The nanobody studied here covers a face of β-strands, and a loop beside them, on ribosome hibernation promoting factor from Burkholderiales. That surface mixes nonpolar patches with charged side chains.

Target: MNLKISGHHLELTPSLREFVVNKLERVLRHFDQLIGAEVILSVDKTKEKTGRQIASITVYLKGKEIFVEKCDENMYAAIDKLIDMLDRKVMQYKDKVQDHGREALKHQQPPEAEPLQ

Starting nanobody: DVQLQASGGGSVQAGGSLRLSCVASQNVSTFNGVGWYRQVPGSQRERVALIYGDDIDYAGSVEGRFTISRDNAKNSIYLQMNNLKPEDSAVYYCRAVRSGFYWGQGTQVTVSS

A model of the two together, with the target as the first chain:
Amino acid sequence: MNLKISGHHLELTPSLREFVVNKLERVLRHFDQLIGAEVILSVDKTKEKTGRQIASITVYLKGKEIFVEKCDENMYAAIDKLIDMLDRKVMQYKDKVQDHGREALKHQQPPEAEPLQ
Amino acid sequence: DVQLQASGGGSVQAGGSLRLSCVASQNVSTFNGVGWYRQVPGSQRERVALIYGDDIDYAGSVEGRFTISRDNAKNSIYLQMNNLKPEDSAVYYCRAVRSGFYWGQGTQVTVSS
Repeated sequence: MNLKISGHHLELTPSLREFVVNKLERVLRHFDQLIGAEVILSVDKTKEKTGRQIASITVYLKGKEIFVEKCDENMYAAIDKLIDMLDRKVMQYKDKVQDHGREALKHQQPPEAEPLQ
Repeated sequence: DVQLQASGGGSVQAGGSLRLSCVASQNVSTFNGVGWYRQVPGSQRERVALIYGDDIDYAGSVEGRFTISRDNAKNSIYLQMNNLKPEDSAVYYCRAVRSGFYWGQGTQVTVSS
């Protein structure tokens, strides 16, 4: 899996990195449409406590990008929220790819990955 | 920290060609990925072409007509656009990926029939 993980205003410990990798491996396992993923874990002290720990991912798929961002007061909780939402979006994508043999081709949805917004 | 300067837009007739260029302020070999995106007013920005690691992907609507490339010596990213159609009219943006996203300014492409 072509996965890059970066920390922004936090120490990216081996434990935290391993937590992210293990969670993503389950969601993205055995997925030949996967090009790669970028994870950014960050802290923004200007936000309220519940929003200070921020986890985001961009998943690069053939024909689509998926972007998810979640926050929490605890980074592991933010990552769990991120993974839950990502899992739903990946399952929707897998269903559409598998449905090509059962239905007519559908228009691809516009990418949601506009991280500057 | 990364700045991207996009250029090469303009007006062409349907069937024509344009080459978009994007010059980076840092070495393009350090990027995890580079891409070209386009936006029509009132719509979300859509990915047109991507290089990420060793993989290249194109939107279905441009496959076979557009080619993304990079030139490490010139610190540049290109989009060669051939057999242009009116539907390709949009503002085009380059993007670099390295521990975050960096966008160039838009360059307008207008294809008239």

Every structure and binding outcome below is computed rather than measured. Numbering runs sequentially along each chain, not by an antibody scheme. Mutated residues belong to the binder, and the partners they touch to the target. Each design is built on and compared with the template, the best design so far.

Consider L50R+Y52K+D55Y+V97P. In CDR2, L50 rests on target Y60, Y52 spans N2, I35, G36, E38 and Y60, and D55 meets I35; V97 in CDR3 touches E38. Does this raise, lower, or preserve predicted binding? Lowers it sharply, leaving no reliable pose. Two positive charges on a largely uncharged patch may be responsible, though the proline could also distort CDR3.

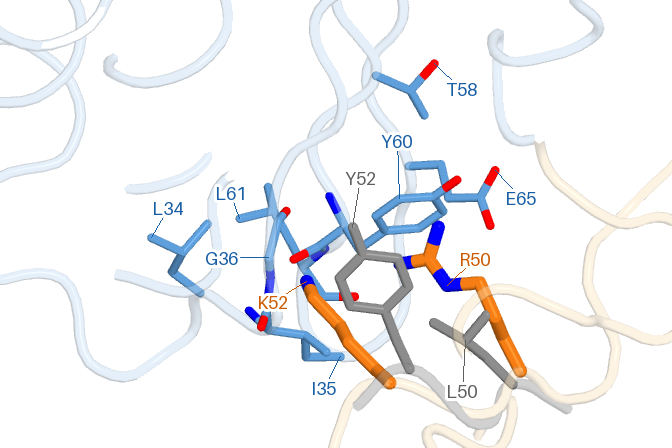
Y52K and L50R, laid onto the earlier pose near target I35, G36 and Y60, with old side chains gray, new ones orange and target residues blue. Each close-up shows one of several predicted models, with close polar atoms joined by dashes; the discussion ignores those that don't recur across predictions.

In CDR3, R95 forms a salt bridge with target E65, and V97 touches E38. Pick the word for the predicted binding of R95K+V97I: stronger or weaker? Stronger. K95 keeps the bridge and hydrogen-bonds to Y60, which the larger I97 also reaches. Either contact could explain the gain, and this becomes the template.

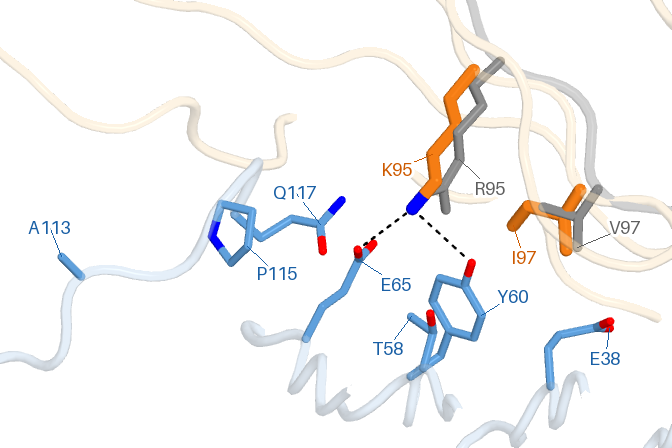
R95K and V97I near target E38, Y60 and E65.

D57 in CDR2 lies against target I35 and K62 and hydrogen-bonds to the G63 backbone, while S99 in CDR3 only grazes the strands. Is predicted binding preserved, improved, or reduced following D57Y+S99L? Reduced. Y57 loses the hydrogen bond, L99 adds little, and binder L50 and D55 lose their packing. A small acid probably suits this lysine-bearing loop better.

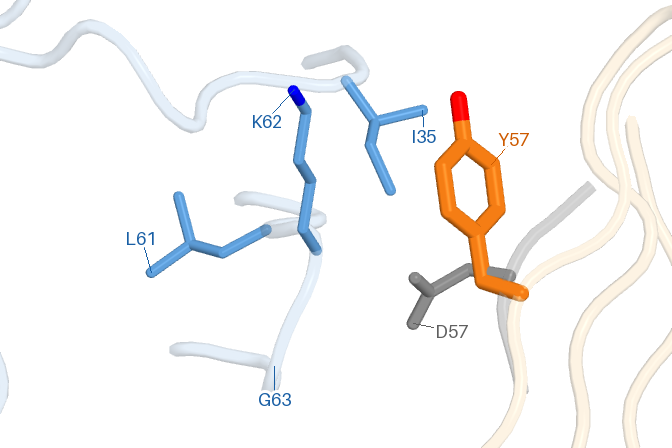
D57Y near target I35, K62 and G63.

Consider Y52A+I97T+G100D+F101H. Y52 covers its broad patch, I97 touches target E38 and Y60, G100 brushes E38 and I40, and F101 rests on F67. Does modelled binding rise, fall, or hold? It falls steeply, and no pose can be trusted. Removing the ring at 52 is a plausible cause, but the CDR3 mutations cannot be judged separately.

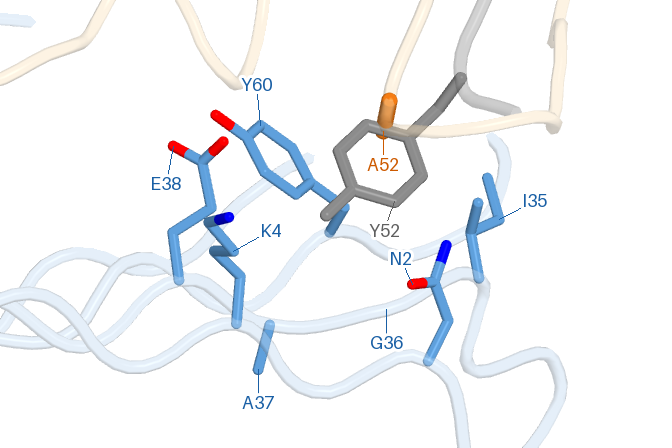
Y52A near target N2, G36, E38 and Y60.

Y52K+K95R+S99N+G100H replaces the same ring, the lysine bonded to target Y60 and E65, and two residues that scarcely reach the target. Is predicted binding stronger or weaker? Much weaker, again without a dependable pose. A flexible lysine probably cannot cover the strands as a flat ring does.

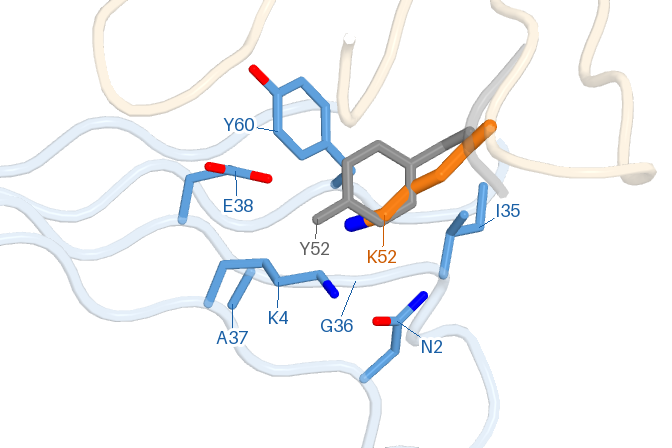
Y52K, laid onto the earlier pose near target G36, E38 and Y60.

I97 sits against target E38 and Y60, and F101 against F67. Is expected binding preserved, improved, or reduced following I97Y+F101Y? Greatly reduced. Both tyrosines turn to I40, leaving Y60 and F67, and binder K95 loses its bond to Y60. The added bulk may not fit beneath CDR3.

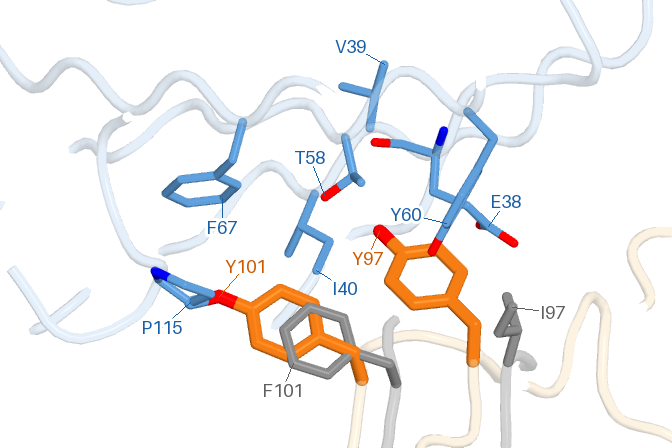
I97Y and F101Y near target E38, I40, Y60 and F67.

Consider N32K+D55F. N32 in CDR1 touches target K4 and hydrogen-bonds to E38; D55 touches I35. Does this raise, lower, or preserve predicted binding? Lowers it substantially. The pose shifts, K32 bonds to N2 instead, and F55 finds no new partner. Repulsion from K4 may outweigh any attraction between the new lysine and E38.

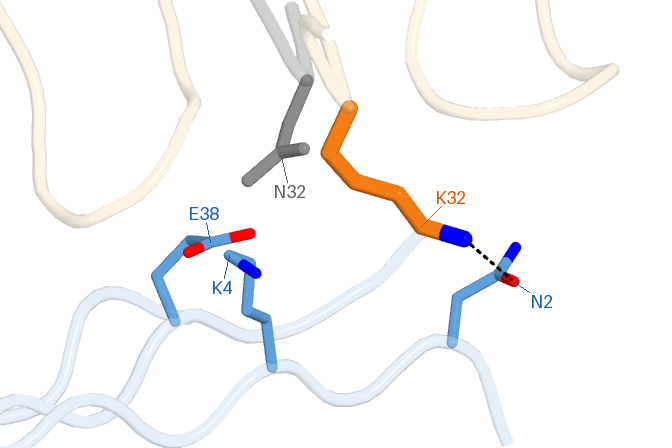
N32K near target N2, K4 and E38.

Y52 hydrogen-bonds to target E38 from its patch, and F101 rests on F67. Should Y52F+F101R bind more strongly or more weakly in the model? More strongly. F52 gives up that bond but reaches K4 and A37, and the backbone of binder residues 99 and 100 now bonds to E38. R101 packs against T58 and F67 and forms a salt bridge with E114 in the target's tail. Arginine appears useful for offering both a packing surface and a charge, although the two mutations share the credit. This is the new template.

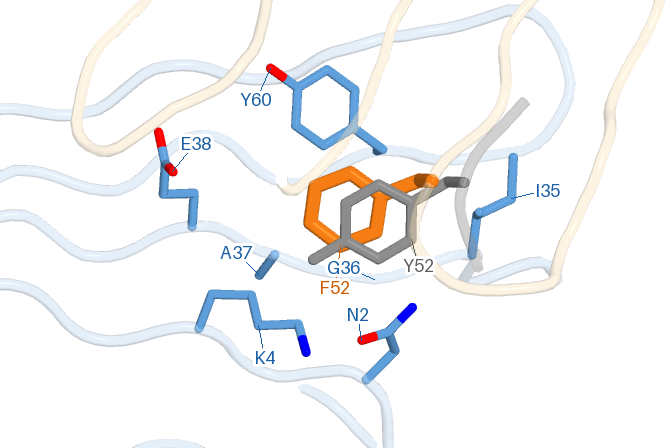
Y52F near target K4, G36, A37, E38 and Y60.

F52 covers target N2, K4, G36, A37 and Y60, while S99 now hydrogen-bonds to S6 and, through its backbone, to H8 and E38. Is predicted binding preserved, improved, or reduced following F52V+S99P? Severely reduced, with no credible pose. Valine covers less surface and proline lacks a backbone NH, so either could be to blame.

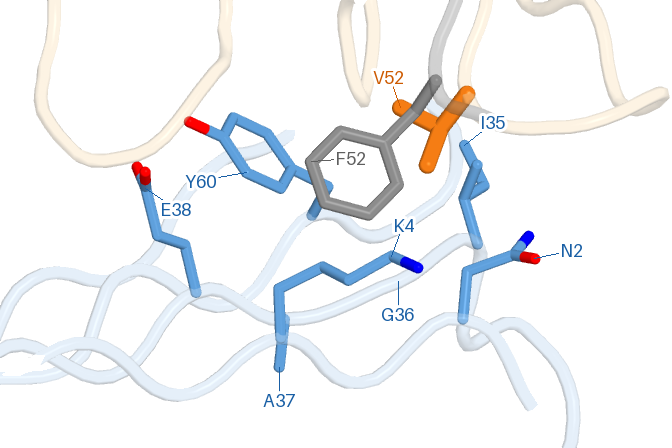
F52V near target K4, G36, A37 and Y60.

Consider I97V+S99T, which alters the residue against target E38 and Y60 and that same hydrogen-bonding serine. Does computed binding rise, fall, or hold? It falls a long way. The pose moves, and although V97 touches more residues, T99 has no lasting contact. Threonine's branch may disturb the loop's fit.

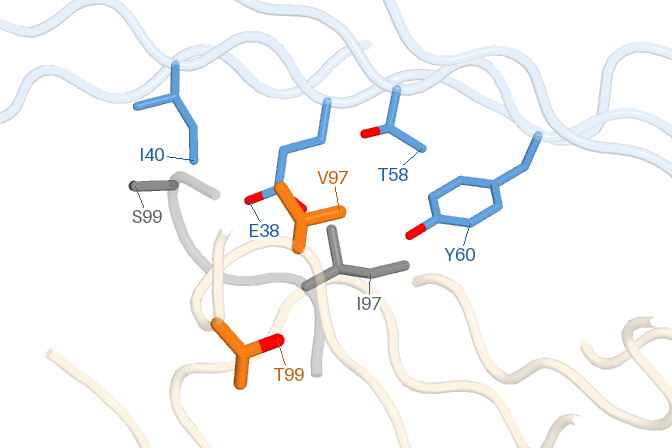
I97V and S99T near target E38, I40, T58 and Y60, with the old binder laid onto the new pose.

V28 in CDR1 has no lasting contact, I97 touches target E38 and Y60, S99 bonds to S6, H8 and E38, and G100 bonds to E38 through its backbone. Pick the word for the predicted binding of V28I+I97T+S99D+G100R: stronger or weaker? Stronger. T97 hydrogen-bonds to E38, D99 bonds to H8, and R100 packs against H8, while I28 stays clear of the target. Polar side chains seem to suit this polar stretch, though none is tested alone. All four enter the template.

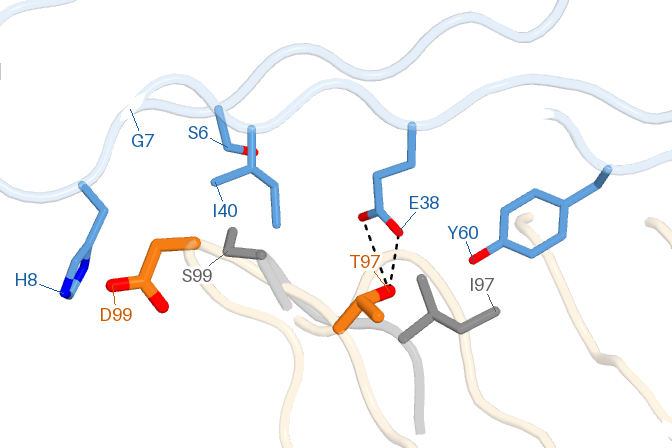
I97T and S99D near target S6, H8 and E38.

F52 covers its patch, D55 touches target I35, and D57 bonds to K62 and G63. R101 now bonds to E38, S56, T58 and E114 and packs against I40 and F67. Is expected binding preserved, improved, or reduced following F52K+D55Q+D57E+R101V? Heavily reduced, with no convincing pose. Losing both the ring and the arginine probably removes too much support.

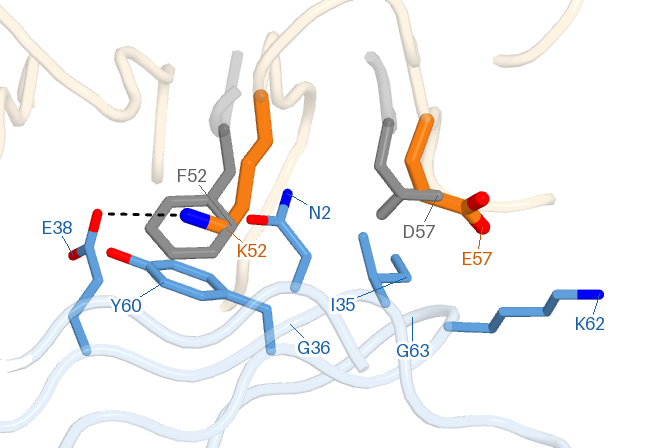
F52K and D57E near target G36, Y60, K62 and G63.

Consider N32A+D57E. N32 hydrogen-bonds to target E38; D57 has a salt bridge with K62 and a bond to the G63 backbone. Does this raise, lower, or preserve predicted binding? Lowers it greatly. All those bonds vanish, as does the one from binder T97 to E38. Alanine has no polar group, and glutamate is probably too long for the loop.

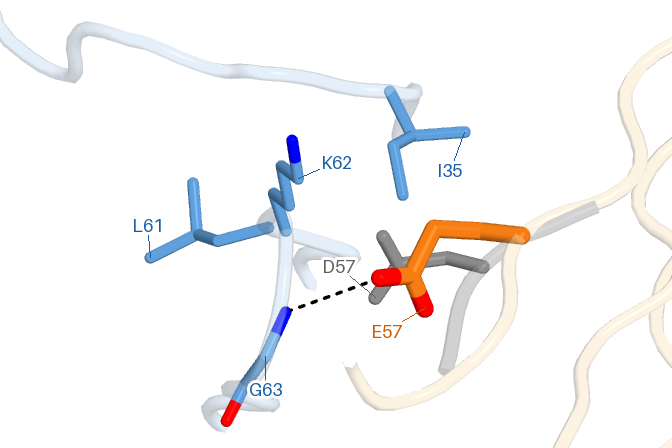
D57E near target I35, K62 and G63.

D99 bonds to target H8, and R101 links the strands to the tail. Is the modelled binding of D99T+R101P stronger or weaker? Far weaker. T99 merely rests against H8, P101 makes no lasting contact, and binder R98 and R100 lose contacts too. Proline likely both removes the arginine's network and reshapes the loop.

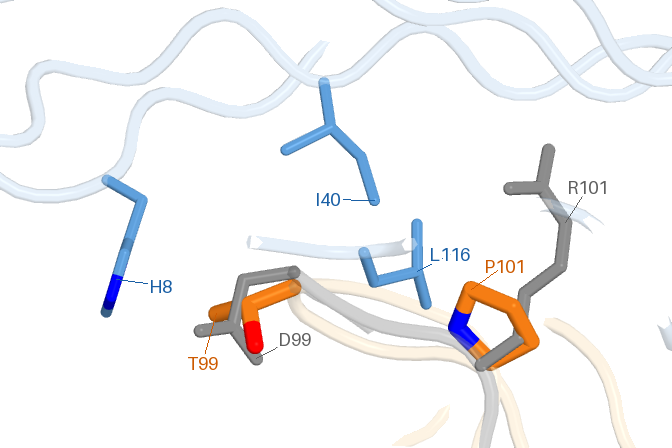
D99T and R101P near target H8, I40 and L116, with the old binder laid onto the new pose.

F52Y+R101F restores the starting residues at the patch around target G36 and at the link to E114. Is predicted binding preserved, improved, or reduced? Much reduced. Y52 keeps broad contact and F101 packs on I40 and F67, but the arginine's bonds are gone, and binder K95 and W103 let go of the tail. This points to position 101, without clearing the tyrosine.

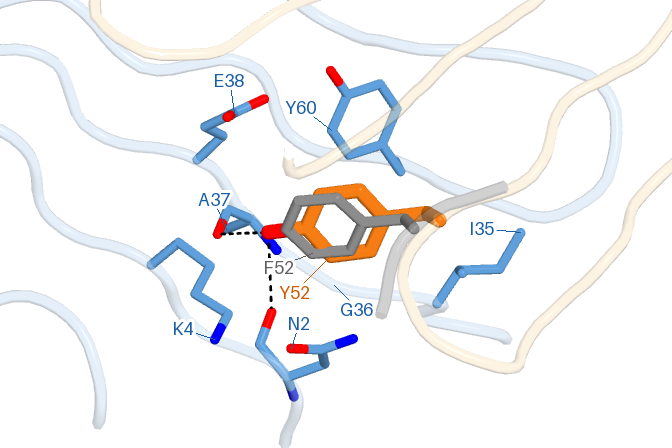
F52Y near target N2, A37, E38 and Y60.

Consider L50I+D57E, where L50 rests on target Y60 and D57 bonds to K62 and G63. Does expected binding rise, fall, or hold? It falls. I50 still touches Y60, but E57 makes neither bond, and binder R47 loses K64. Keeping the charge appears insufficient when the length changes.

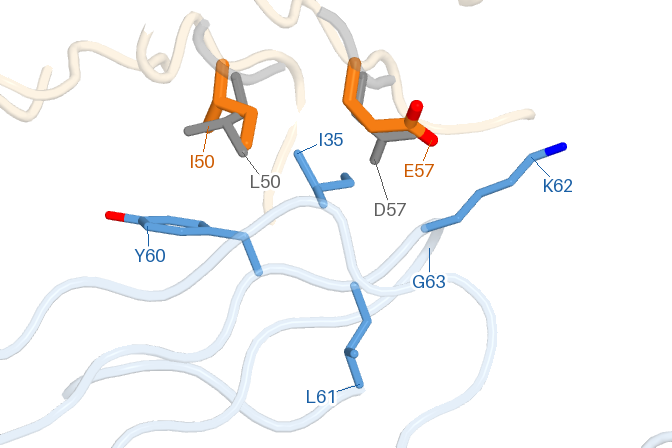
L50I and D57E near target Y60, K62 and G63.

K95 bridges target E65 and E114, T97 bonds to E38, D99 bonds to H8, and R101 holds its network. Is the predicted binding of K95R+T97V+D99T+R101K stronger or weaker? Much weaker. R95 keeps only E65, V97 and T99 make no hydrogen bonds, and K101 just grazes the tail. Lysine probably cannot replace arginine's flat, multiply bonding tip, though the other losses may matter too.

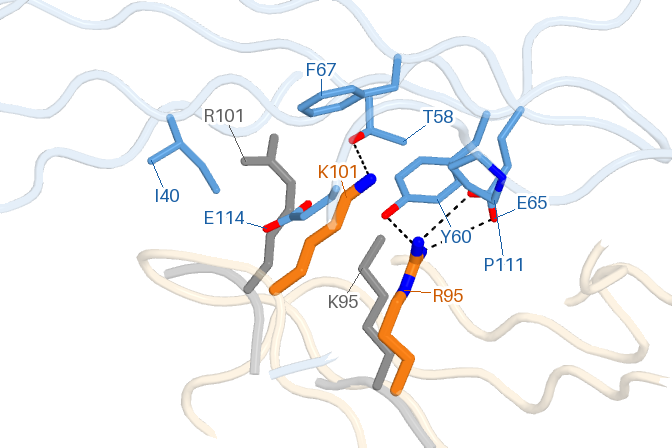
K95R and R101K near target T58, E65, F67 and E114.

The best design overall is the template formed by V28I+I97T+S99D+G100R. It differs from the start by V28I+Y52F+R95K+V97T+S99D+G100R+F101R, and is predicted to bind far better, with a confidently modelled interface.

Its sequence: DVQLQASGGGSVQAGGSLRLSCVASQNISTFNGVGWYRQVPGSQRERVALIFGDDIDYAGSVEGRFTISRDNAKNSIYLQMNNLKPEDSAVYYCKATRDRRYWGQGTQVTVSS

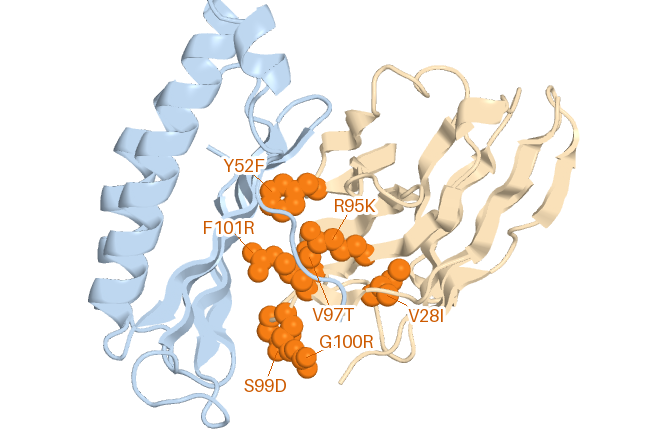
The final complex, with the target pale blue, the binder pale orange and side chains that differ from the start as orange spheres.

The predictions favor an aromatic ring at binder position 52, over target G36, A37 and Y60, with L50 beside it. They favor short polar residues for specific bonds: N32 and T97 to target E38, D57 to K62 and G63, and D99 to H8. Target E65 is held by binder K95 and the framework residues Y37 and R47, while arginine at 101 ties the strands to target E114.

They disfavor small or charged residues at 52, longer side chains at 57, lysine or alanine at 32, tyrosine at 97, proline in CDR3, and replacing R101, even with lysine. Because every design changes several residues together, these preferences remain inferences from combinations.